# Side-chain changes in a minibinder against a gamma-glutamylcyclotransferase family protein

The target was a gamma-glutamylcyclotransferase family protein from Nitrospirota, or possibly one domain of it.

Target sequence: MHNLFIHGTLRRGCSNNNLLSGADFIGSAETAEDYALFMVDKKPLITKRPVSKIKGDVYSITEEMMTMVDRLKGNPRINKREVVSVKLEDGKTIEAWLYFHIHPLRNSVLIESGDYTEKKA

The binder was a helical miniprotein of 63 residues, with this starting sequence: SARERALVRAFLNGSGDLPREARLLRRRLVRVSRAMRGKMTDEQARELRAGFVAELLERAARQ

Modelled complex:
């Protein structure tokens, strides 16, 4: 089982959440450190540039779910996942996987708030 | 190439003639496909297969 931090299309009410059917929802969270959330061609992605805490959800997922998410994200060639600290709404800090985009961005739009649902609305 | 296309066909069809690394990679594809049955759109299933094919070809190119 792996803790996965979801900040984009895998979040509840978003287009790819179906891939997490049956996974244990741990809670809403934000990253402990600052990162940058961008939109590129209507897809959210994260870089290590420190802009804001990133808002999202944490799920406990199986190895098979992780493999599917890896393929969706293009790990490790397009995005590369790393373990980061995230803070749950109850104040508890846990470790979870986060995907970081590793290539130069073009036509990107920074979401300064770090919240994908704010921009999508 | 014709060689790559034949390898991809054998990989996707589950041919018993696959090289060892390709057989191991196919076992992973089958395991994930079974675990995710009924949880994927057709597009997501195609993305899964395409990702495994890309890895197959990358590993073959290093041989």
């Amino acid at each position: 089982m792996h803790n996965l931090f979801i900040h984009g299309t895998l979040r509840r009410g978003c287009s790819n959440n179906n891939l997490l059917s049956g996974a244990d929802f741990i809670g809403s969270a934000e990253t402990a450190e600052d990162y940058a959330l961008f939109m590129v061609d209507k897809k959210p992605l994260i870089t290590k540039r420190p802009v804001s805490k990133i808002k999202g959800d944490v799920y406990s997922i199986t190895e098979e779910m992780m493999t599917m998410v890896d393929r969706l994200k293009g790990n490790p060639r397009i995005n590369k996942r790393e373990v980061v600290s995230v803070k749950l709404e109850d104040g508890k800090t846990i470790e979870a996987w986060l995907y970081f985009h590793i290539h130069p961005l073009r036509n990107s739009v920074l979401i300064e708030s770090g919240d994908y649902t704010e921009k999508k609305a | 190439s014709a060689r790559e296309r034949a390898l991809v066909r054998a990989f996707l069809n589950g041919s018993g003639d696959l090289p060892r690394e390709a057989r191991l990679l196919r076992r992973r594809l089958v395991r994930v496909s079974r675990a995710m049955r009924g949880k994927m759109t057709d597009e997501q299933a195609r993305e899964l297969r395409a990702g495994f094919v890309a890895e197959l070809l990358e590993r073959a190119a290093r041989q």

The site on the target combined hydrophobic side chains (Leu19, Met68, Leu72) with polar ones (Asn16, Asn18, Ser21, Thr67), the acidic Glu64 and the basic Arg71 and Arg77. The starting binder faced it with its second and third helices and the loop between them.

All structures and effects here are computational: a prediction, not an assay, decided each outcome. Every candidate was made by changing binder residues in the template, the best design up to that point, and was compared with it.

## Methionine 36 to tyrosine and lysine 39 to glutamate

This pair of changes was predicted to impair binding. In the template, Met36 on helix 2 lay against the target's Leu19, Met65 and Met68, while the loop residue Lys39 hydrogen-bonded to target Asn18 and Ser21. The candidate could not be placed reliably, but a rigid ring may have fitted less well than flexible methionine.

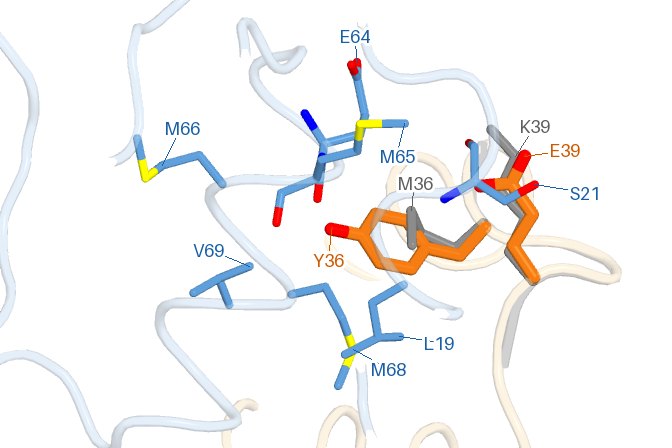
Methionine 36 to tyrosine and lysine 39 to glutamate on the template's pose, with old side chains gray, new ones orange and target residues, including Leu19, Ser21 and Met68, blue. The close-ups each come from a single predicted structure, whose polar contacts are dashed; some don't hold up in repeat predictions, and the text doesn't count them.

## Phenylalanine 52 to tyrosine and glutamate 55 to glycine

Predicted binding fell with these two changes in helix 3. Binder Phe52 had rested on the target's Thr67 and Arg71, and binder Glu55 had formed a salt bridge with that arginine. No dependable pose emerged. Glycine cannot form the bridge and tends to destabilize helices, either of which could have contributed.

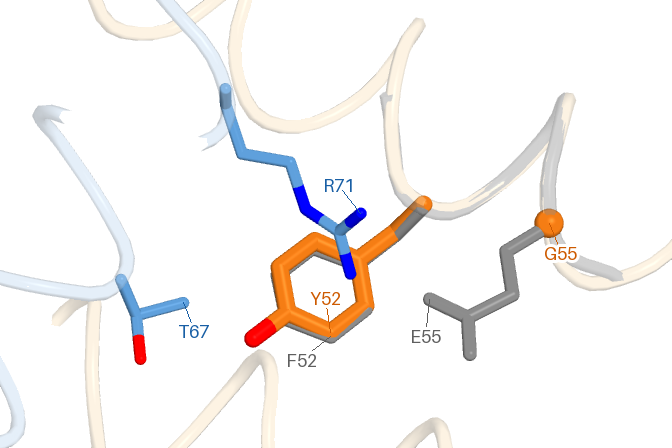
Phenylalanine 52 to tyrosine and glutamate 55 to glycine on the template's pose, beside target Thr67 and Arg71.

## Arginine 31 to leucine and methionine 36 to leucine

Two leucines in helix 2 were predicted to impair binding. One removed the charge that had paired with target Glu64, and the other put a branched chain where methionine had met the target's hydrophobic patch. Either may have mattered, and the new contacts were uncertain.

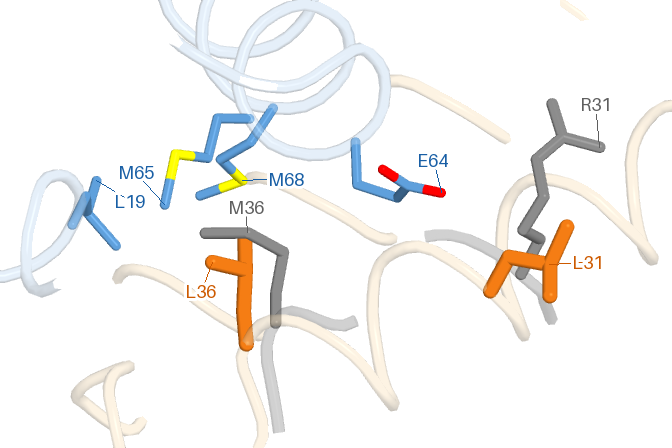
Methionine 36 to leucine and arginine 31 to leucine, with target Leu19, Glu64, Met65 and Met68.

## Methionine 36 to histidine, leucine 48 to glutamate and phenylalanine 52 to aspartate

The candidate was expected to bind less well than the template. Binder Met36 and, on helix 3, Leu48 had both touched target Met68, with binder Phe52 covering target Thr67 and Arg71. Although no pose was trustworthy, the cost of burying polar or charged groups offers a plausible explanation.

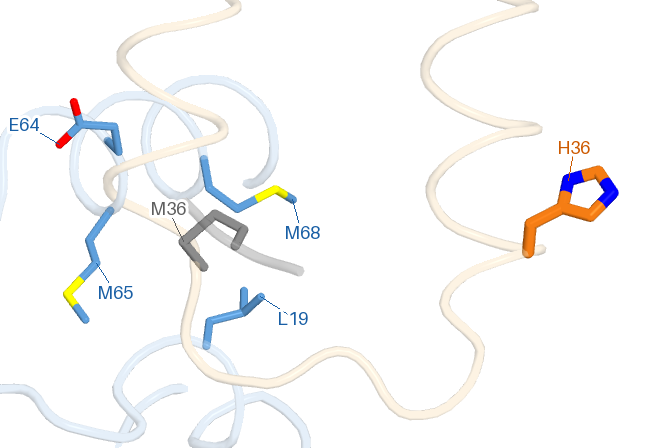
Methionine 36 to histidine on the template's pose, near target Leu19, Met65 and Met68.

## Glutamate 47 to phenylalanine, leucine 48 to phenylalanine and glutamate 58 to proline

Together, these helix 3 changes were predicted to impair binding. Binder Glu47 had only grazed the target, whereas Leu48 had contacted target Met68 and Glu58 had paired with target Arg77. The candidate's placement was unresolved. Proline removed a complementary charge and may also have distorted the helix.

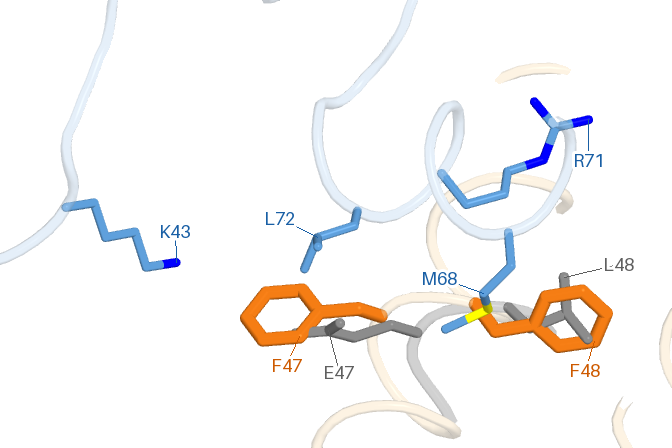
Leucine 48 and glutamate 47 each changed to phenylalanine, near target Met68, Arg71 and Leu72.

## Arginine 28 to phenylalanine and glutamine 44 to serine

Binding was computed to weaken. On helix 2, Arg28 had sat near the like-charged target Arg71; on helix 3, Gln44 had hydrogen-bonded to the target's Asn16 and Asn18 and touched its Leu19. Serine may have been too short to keep those bonds, though there was no reliable pose to confirm it.

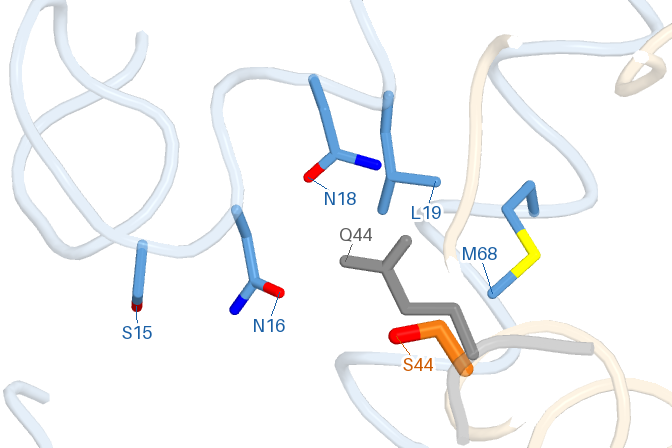
Glutamine 44 to serine on the template's pose, near target Asn16, Asn18 and Leu19.

## Methionine 36 to isoleucine and leucine 48 to tyrosine

This combination was predicted to impair binding, leaving the starting design as the template. Both original side chains had met target Met68. A beta-branched residue and a bulky phenol may have matched that surface poorly, but their arrangement could not be established.

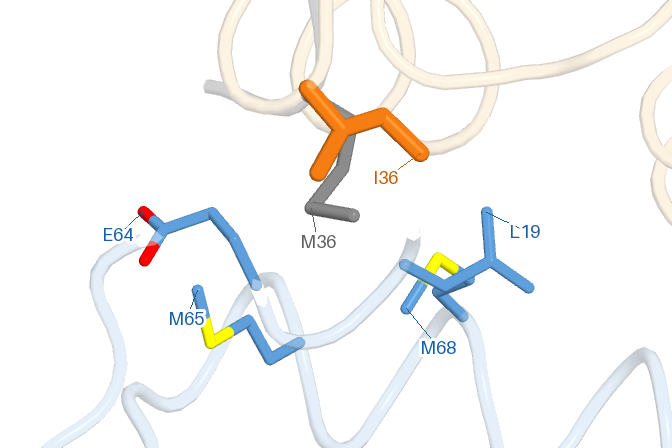
Methionine 36 to isoleucine, with target Leu19, Met65 and Met68.

## Asparagine 13 to aspartate, arginine 28 to glutamate and alanine 35 to asparagine

These changes were predicted to improve binding greatly, and all three were carried forward. Where binder Arg28 had faced a like charge, Glu28 formed a salt bridge with target Arg71 and lay against target Thr67. Binder position 13, on helix 1, made no lasting contact, and position 35 touched target Glu64 before and after.

Elsewhere, the binder's Val32, Met40 and Leu48 gained contacts with the target's Met68, Leu19 and Leu72, respectively, while its Met36 left target Met65 and its Lys39 left target Ser21. Turning repulsion into attraction was the likeliest cause of the gain, although that change was not tested alone.

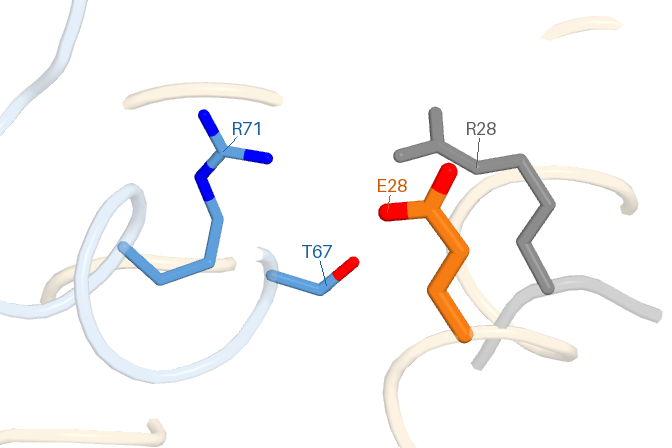
Arginine 28 to glutamate, beside target Thr67 and Arg71.

## Arginine 27 to alanine and asparagine 35 to alanine

Predicted binding improved, and both helix 2 alanines entered the template. Position 27 had no persistent target contact in either form, position 35 still touched target Glu64, and binder Arg31 lost its packing against that glutamate. These contacts did not explain the gain; alanine's preference for helices may have helped.

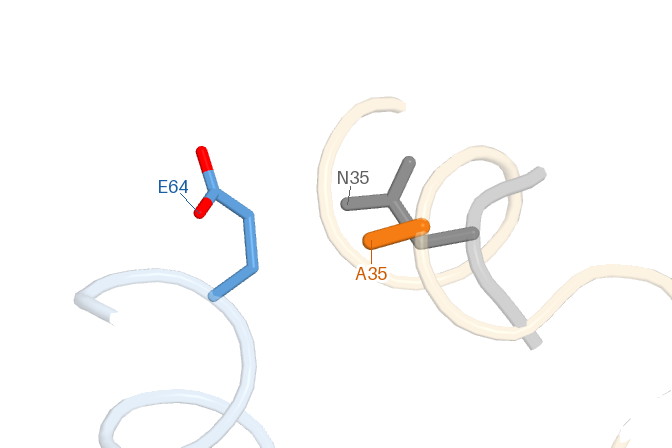
Asparagine 35 to alanine, beside target Glu64.

## Glutamate 47 to serine and glutamate 58 to tyrosine

This candidate was predicted to improve binding and became the template. Binder Tyr58 replaced the salt bridge to target Arg77 with a hydrogen bond while still lying against it, and binder Arg62 was no longer close to that like charge. Position 47 remained at the fringe of target Leu72. Tyrosine can offer arginine both a flat ring and a hydroxyl, which may explain the gain, though a contribution from serine could not be excluded.

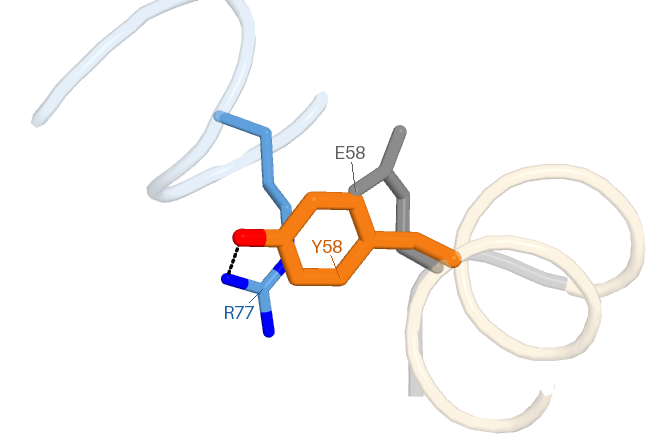
Glutamate 58 to tyrosine, beside target Arg77.

## Leucine 24 to glutamate and leucine 48 to phenylalanine

A large loss of binding was predicted. Binder Leu48 had spanned the target's Met68 and Leu72, whereas Phe48 kept only Met68, which binder Met40 now also touched. The ring may have suited this space poorly. Position 24 on helix 2 made no stable target contact, but a charge there could have disturbed the binder's own fold.

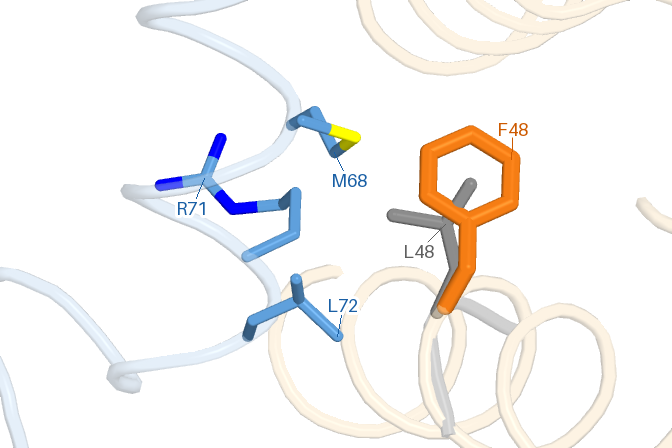
Leucine 48 to phenylalanine, with target Met68, Arg71 and Leu72.

## Glutamate 28 to leucine, arginine 31 to proline and glutamate 55 to leucine

The three changes were predicted to impair binding severely. In this template, Glu28 lay against target Thr67, Arg31 only brushed target Glu64, and Glu55 touched target Arg71 while forming a salt bridge with target Arg77. No credible pose remained. Losing two acids near a basic surface and placing proline within helix 2 were both plausible causes.

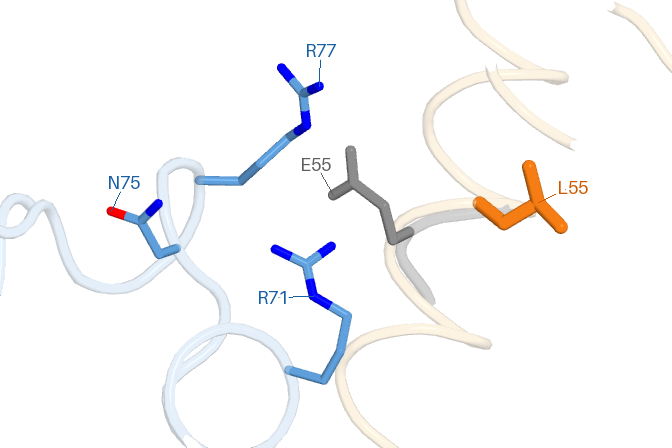
Glutamate 55 to leucine on the template's pose, near target Arg71, Asn75 and Arg77.

## Leucine 25 to lysine, phenylalanine 52 to aspartate and glutamate 55 to methionine

Modelled binding dropped sharply. Target Arg71 had been covered by the binder's Phe52 and Glu55 and lightly touched by its Leu25 on helix 2. The new geometry was uncertain, but the candidate gave up a ring and the salt bridge to target Arg77, and its lysine may have repelled target Arg71.

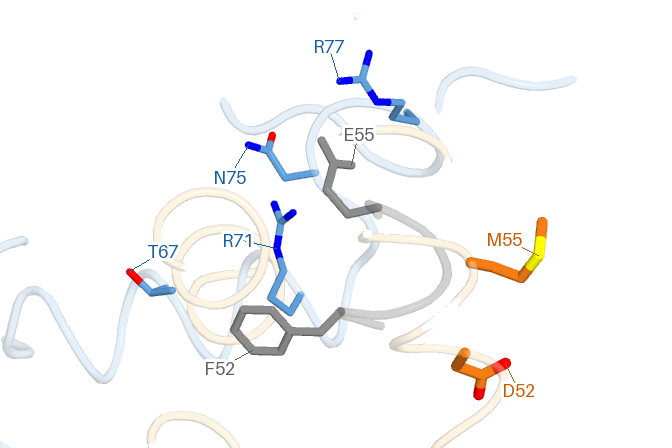
Glutamate 55 to methionine and phenylalanine 52 to aspartate on the template's pose, near target Thr67, Arg71 and Arg77.

## Glutamate 28 to arginine and methionine 36 to lysine

These two basic residues were predicted to impair binding greatly. Binder Glu28 had contacted target Thr67, and binder Met36 the target's Leu19 and Met68. Without a settled pose, the causes could only be inferred: arginine probably restored the original repulsion, and lysine brought a charge to a hydrophobic patch.

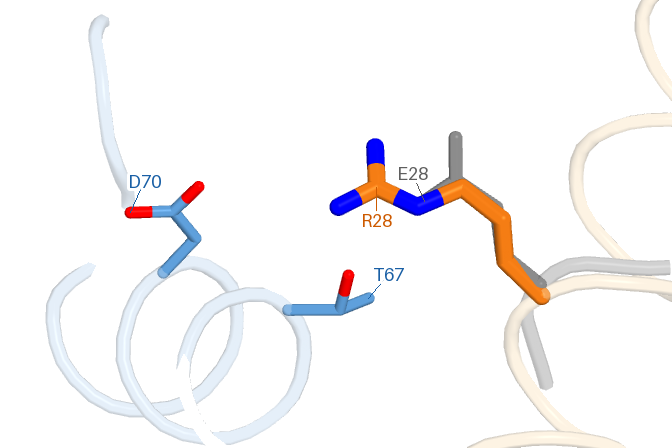
Glutamate 28 to arginine on the template's pose, near target Thr67 and Asp70.

## Phenylalanine 52 to asparagine and glutamate 55 to isoleucine

Much weaker binding was expected of this candidate. Both new side chains still touched target Arg71, and Asn52 added a hydrogen bond to it. However, the salt bridge from position 55 to target Arg77 disappeared, and binder Leu48 lost target Leu72. The new bond apparently could not compensate for these losses and the missing ring.

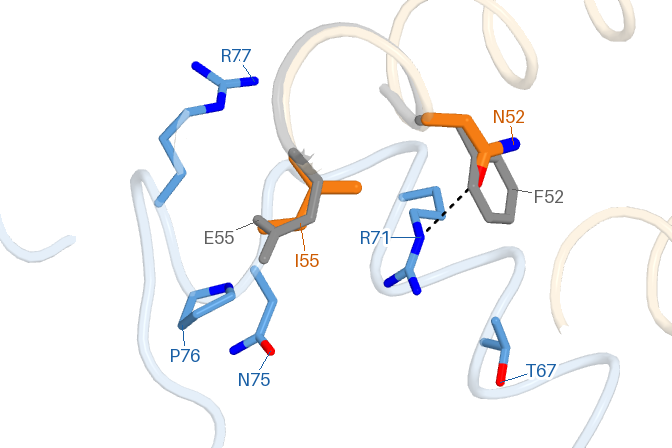
Glutamate 55 to isoleucine and phenylalanine 52 to asparagine, with target Thr67, Arg71 and Arg77.

## Glutamate 28 to aspartate and glutamine 44 to arginine

This pair was predicted to impair binding strongly. The shorter Asp28 scarcely reached target Thr67. Binder Arg44 kept the contacts with target Asn16 and Leu19 and gained target Leu72, but lost the hydrogen bond to target Asn18; binder Met40 also gained target Met68. Reach and hydrogen-bond geometry may have mattered more than the added packing.

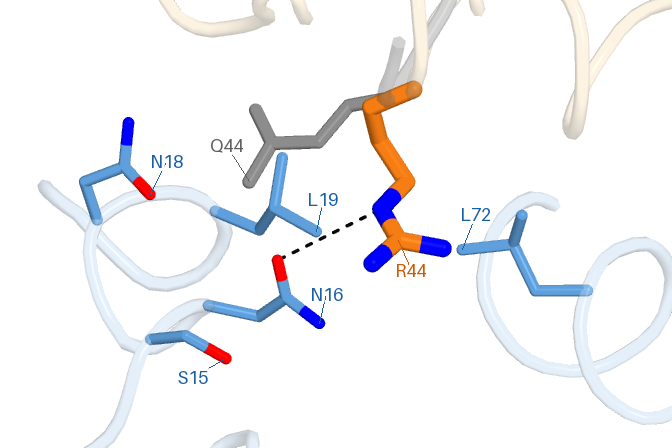
Glutamine 44 to arginine, with target Asn16, Asn18, Leu19 and Leu72.

## Phenylalanine 52 to proline and tyrosine 58 to phenylalanine

The prediction was a steep decline in binding. Binder Phe52 had rested on target Arg71, and binder Tyr58 had hydrogen-bonded to target Arg77. The complex was poorly defined. Proline probably disrupted helix 3, so the cost of removing the tyrosine hydroxyl could not be judged separately.

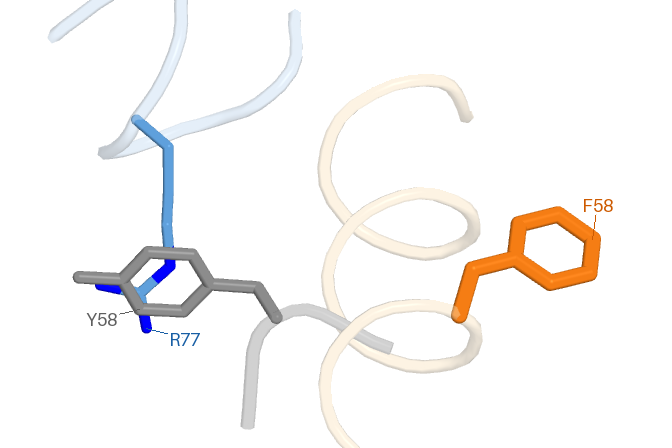
Tyrosine 58 to phenylalanine on the template's pose, beside target Arg77.

## Valine 32 to leucine and phenylalanine 52 to glutamine

These changes were predicted to impair binding severely. On helix 2, Val32 had fitted against the target's Thr67 and Met68, while binder Phe52 had covered target Arg71. Leucine may have crowded the first site and glutamine covered the second poorly, although no convincing pose was available to show this.

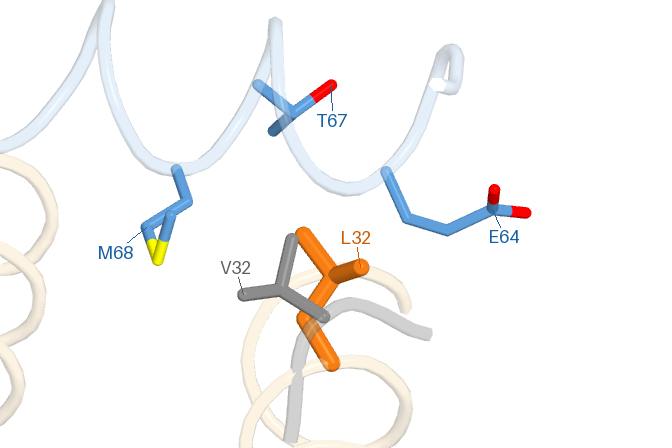
Valine 32 to leucine on the template's pose, near target Glu64, Thr67 and Met68.

## The final design and what the predictions favor

The best design carried asparagine 13 to aspartate, arginine 27 to alanine, arginine 28 to glutamate, glutamate 47 to serine and glutamate 58 to tyrosine, with position 35 back at alanine. Its interface was modelled with confidence, and it was predicted to bind far better than the starting design.

Final sequence: SARERALVRAFLDGSGDLPREARLLRAELVRVSRAMRGKMTDEQARSLRAGFVAELLYRAARQ

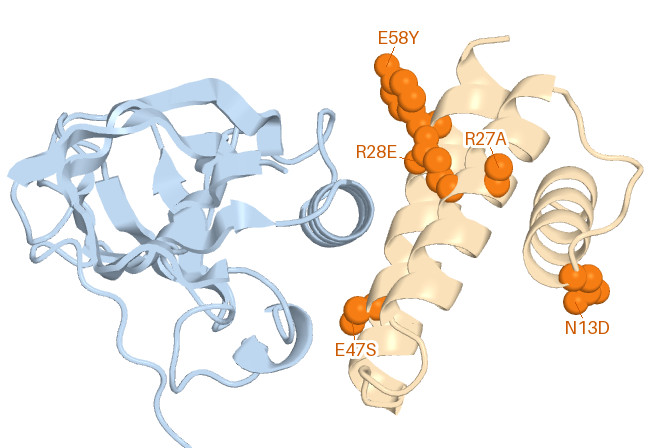
The final complex, with the target pale blue, the binder pale orange and side chains that differ from the start as orange spheres.

Because changes always came in groups, preferences at single positions remain inferences. Against the target's Leu19, Met68 and Leu72, the predictions favor nonaromatic hydrophobic side chains: the binder's Val32, Met36, Met40 and Leu48. Beside these, they favor a small Ala35 against target Glu64 and a Gln44 that hydrogen-bonds to both target Asn16 and Asn18, with binder Lys39 bonding to target Asn18 and Ser21.

Around the target's Arg71 and Arg77, they favor acidic and aromatic binder residues. Glutamate at 28 reached target Thr67 without presenting a like charge to Arg71, phenylalanine at 52 covered that arginine, glutamate at 55 contacted both arginines, and tyrosine at 58 engaged target Arg77. Binder Arg59 remained near both, a possible repulsion that went untested. The predictions argue against positive charge at binder position 28, polar or bulkier replacements in the hydrophobic center, loss of the ring at 52 or the acid at 55, and proline or glycine within the contacting helices.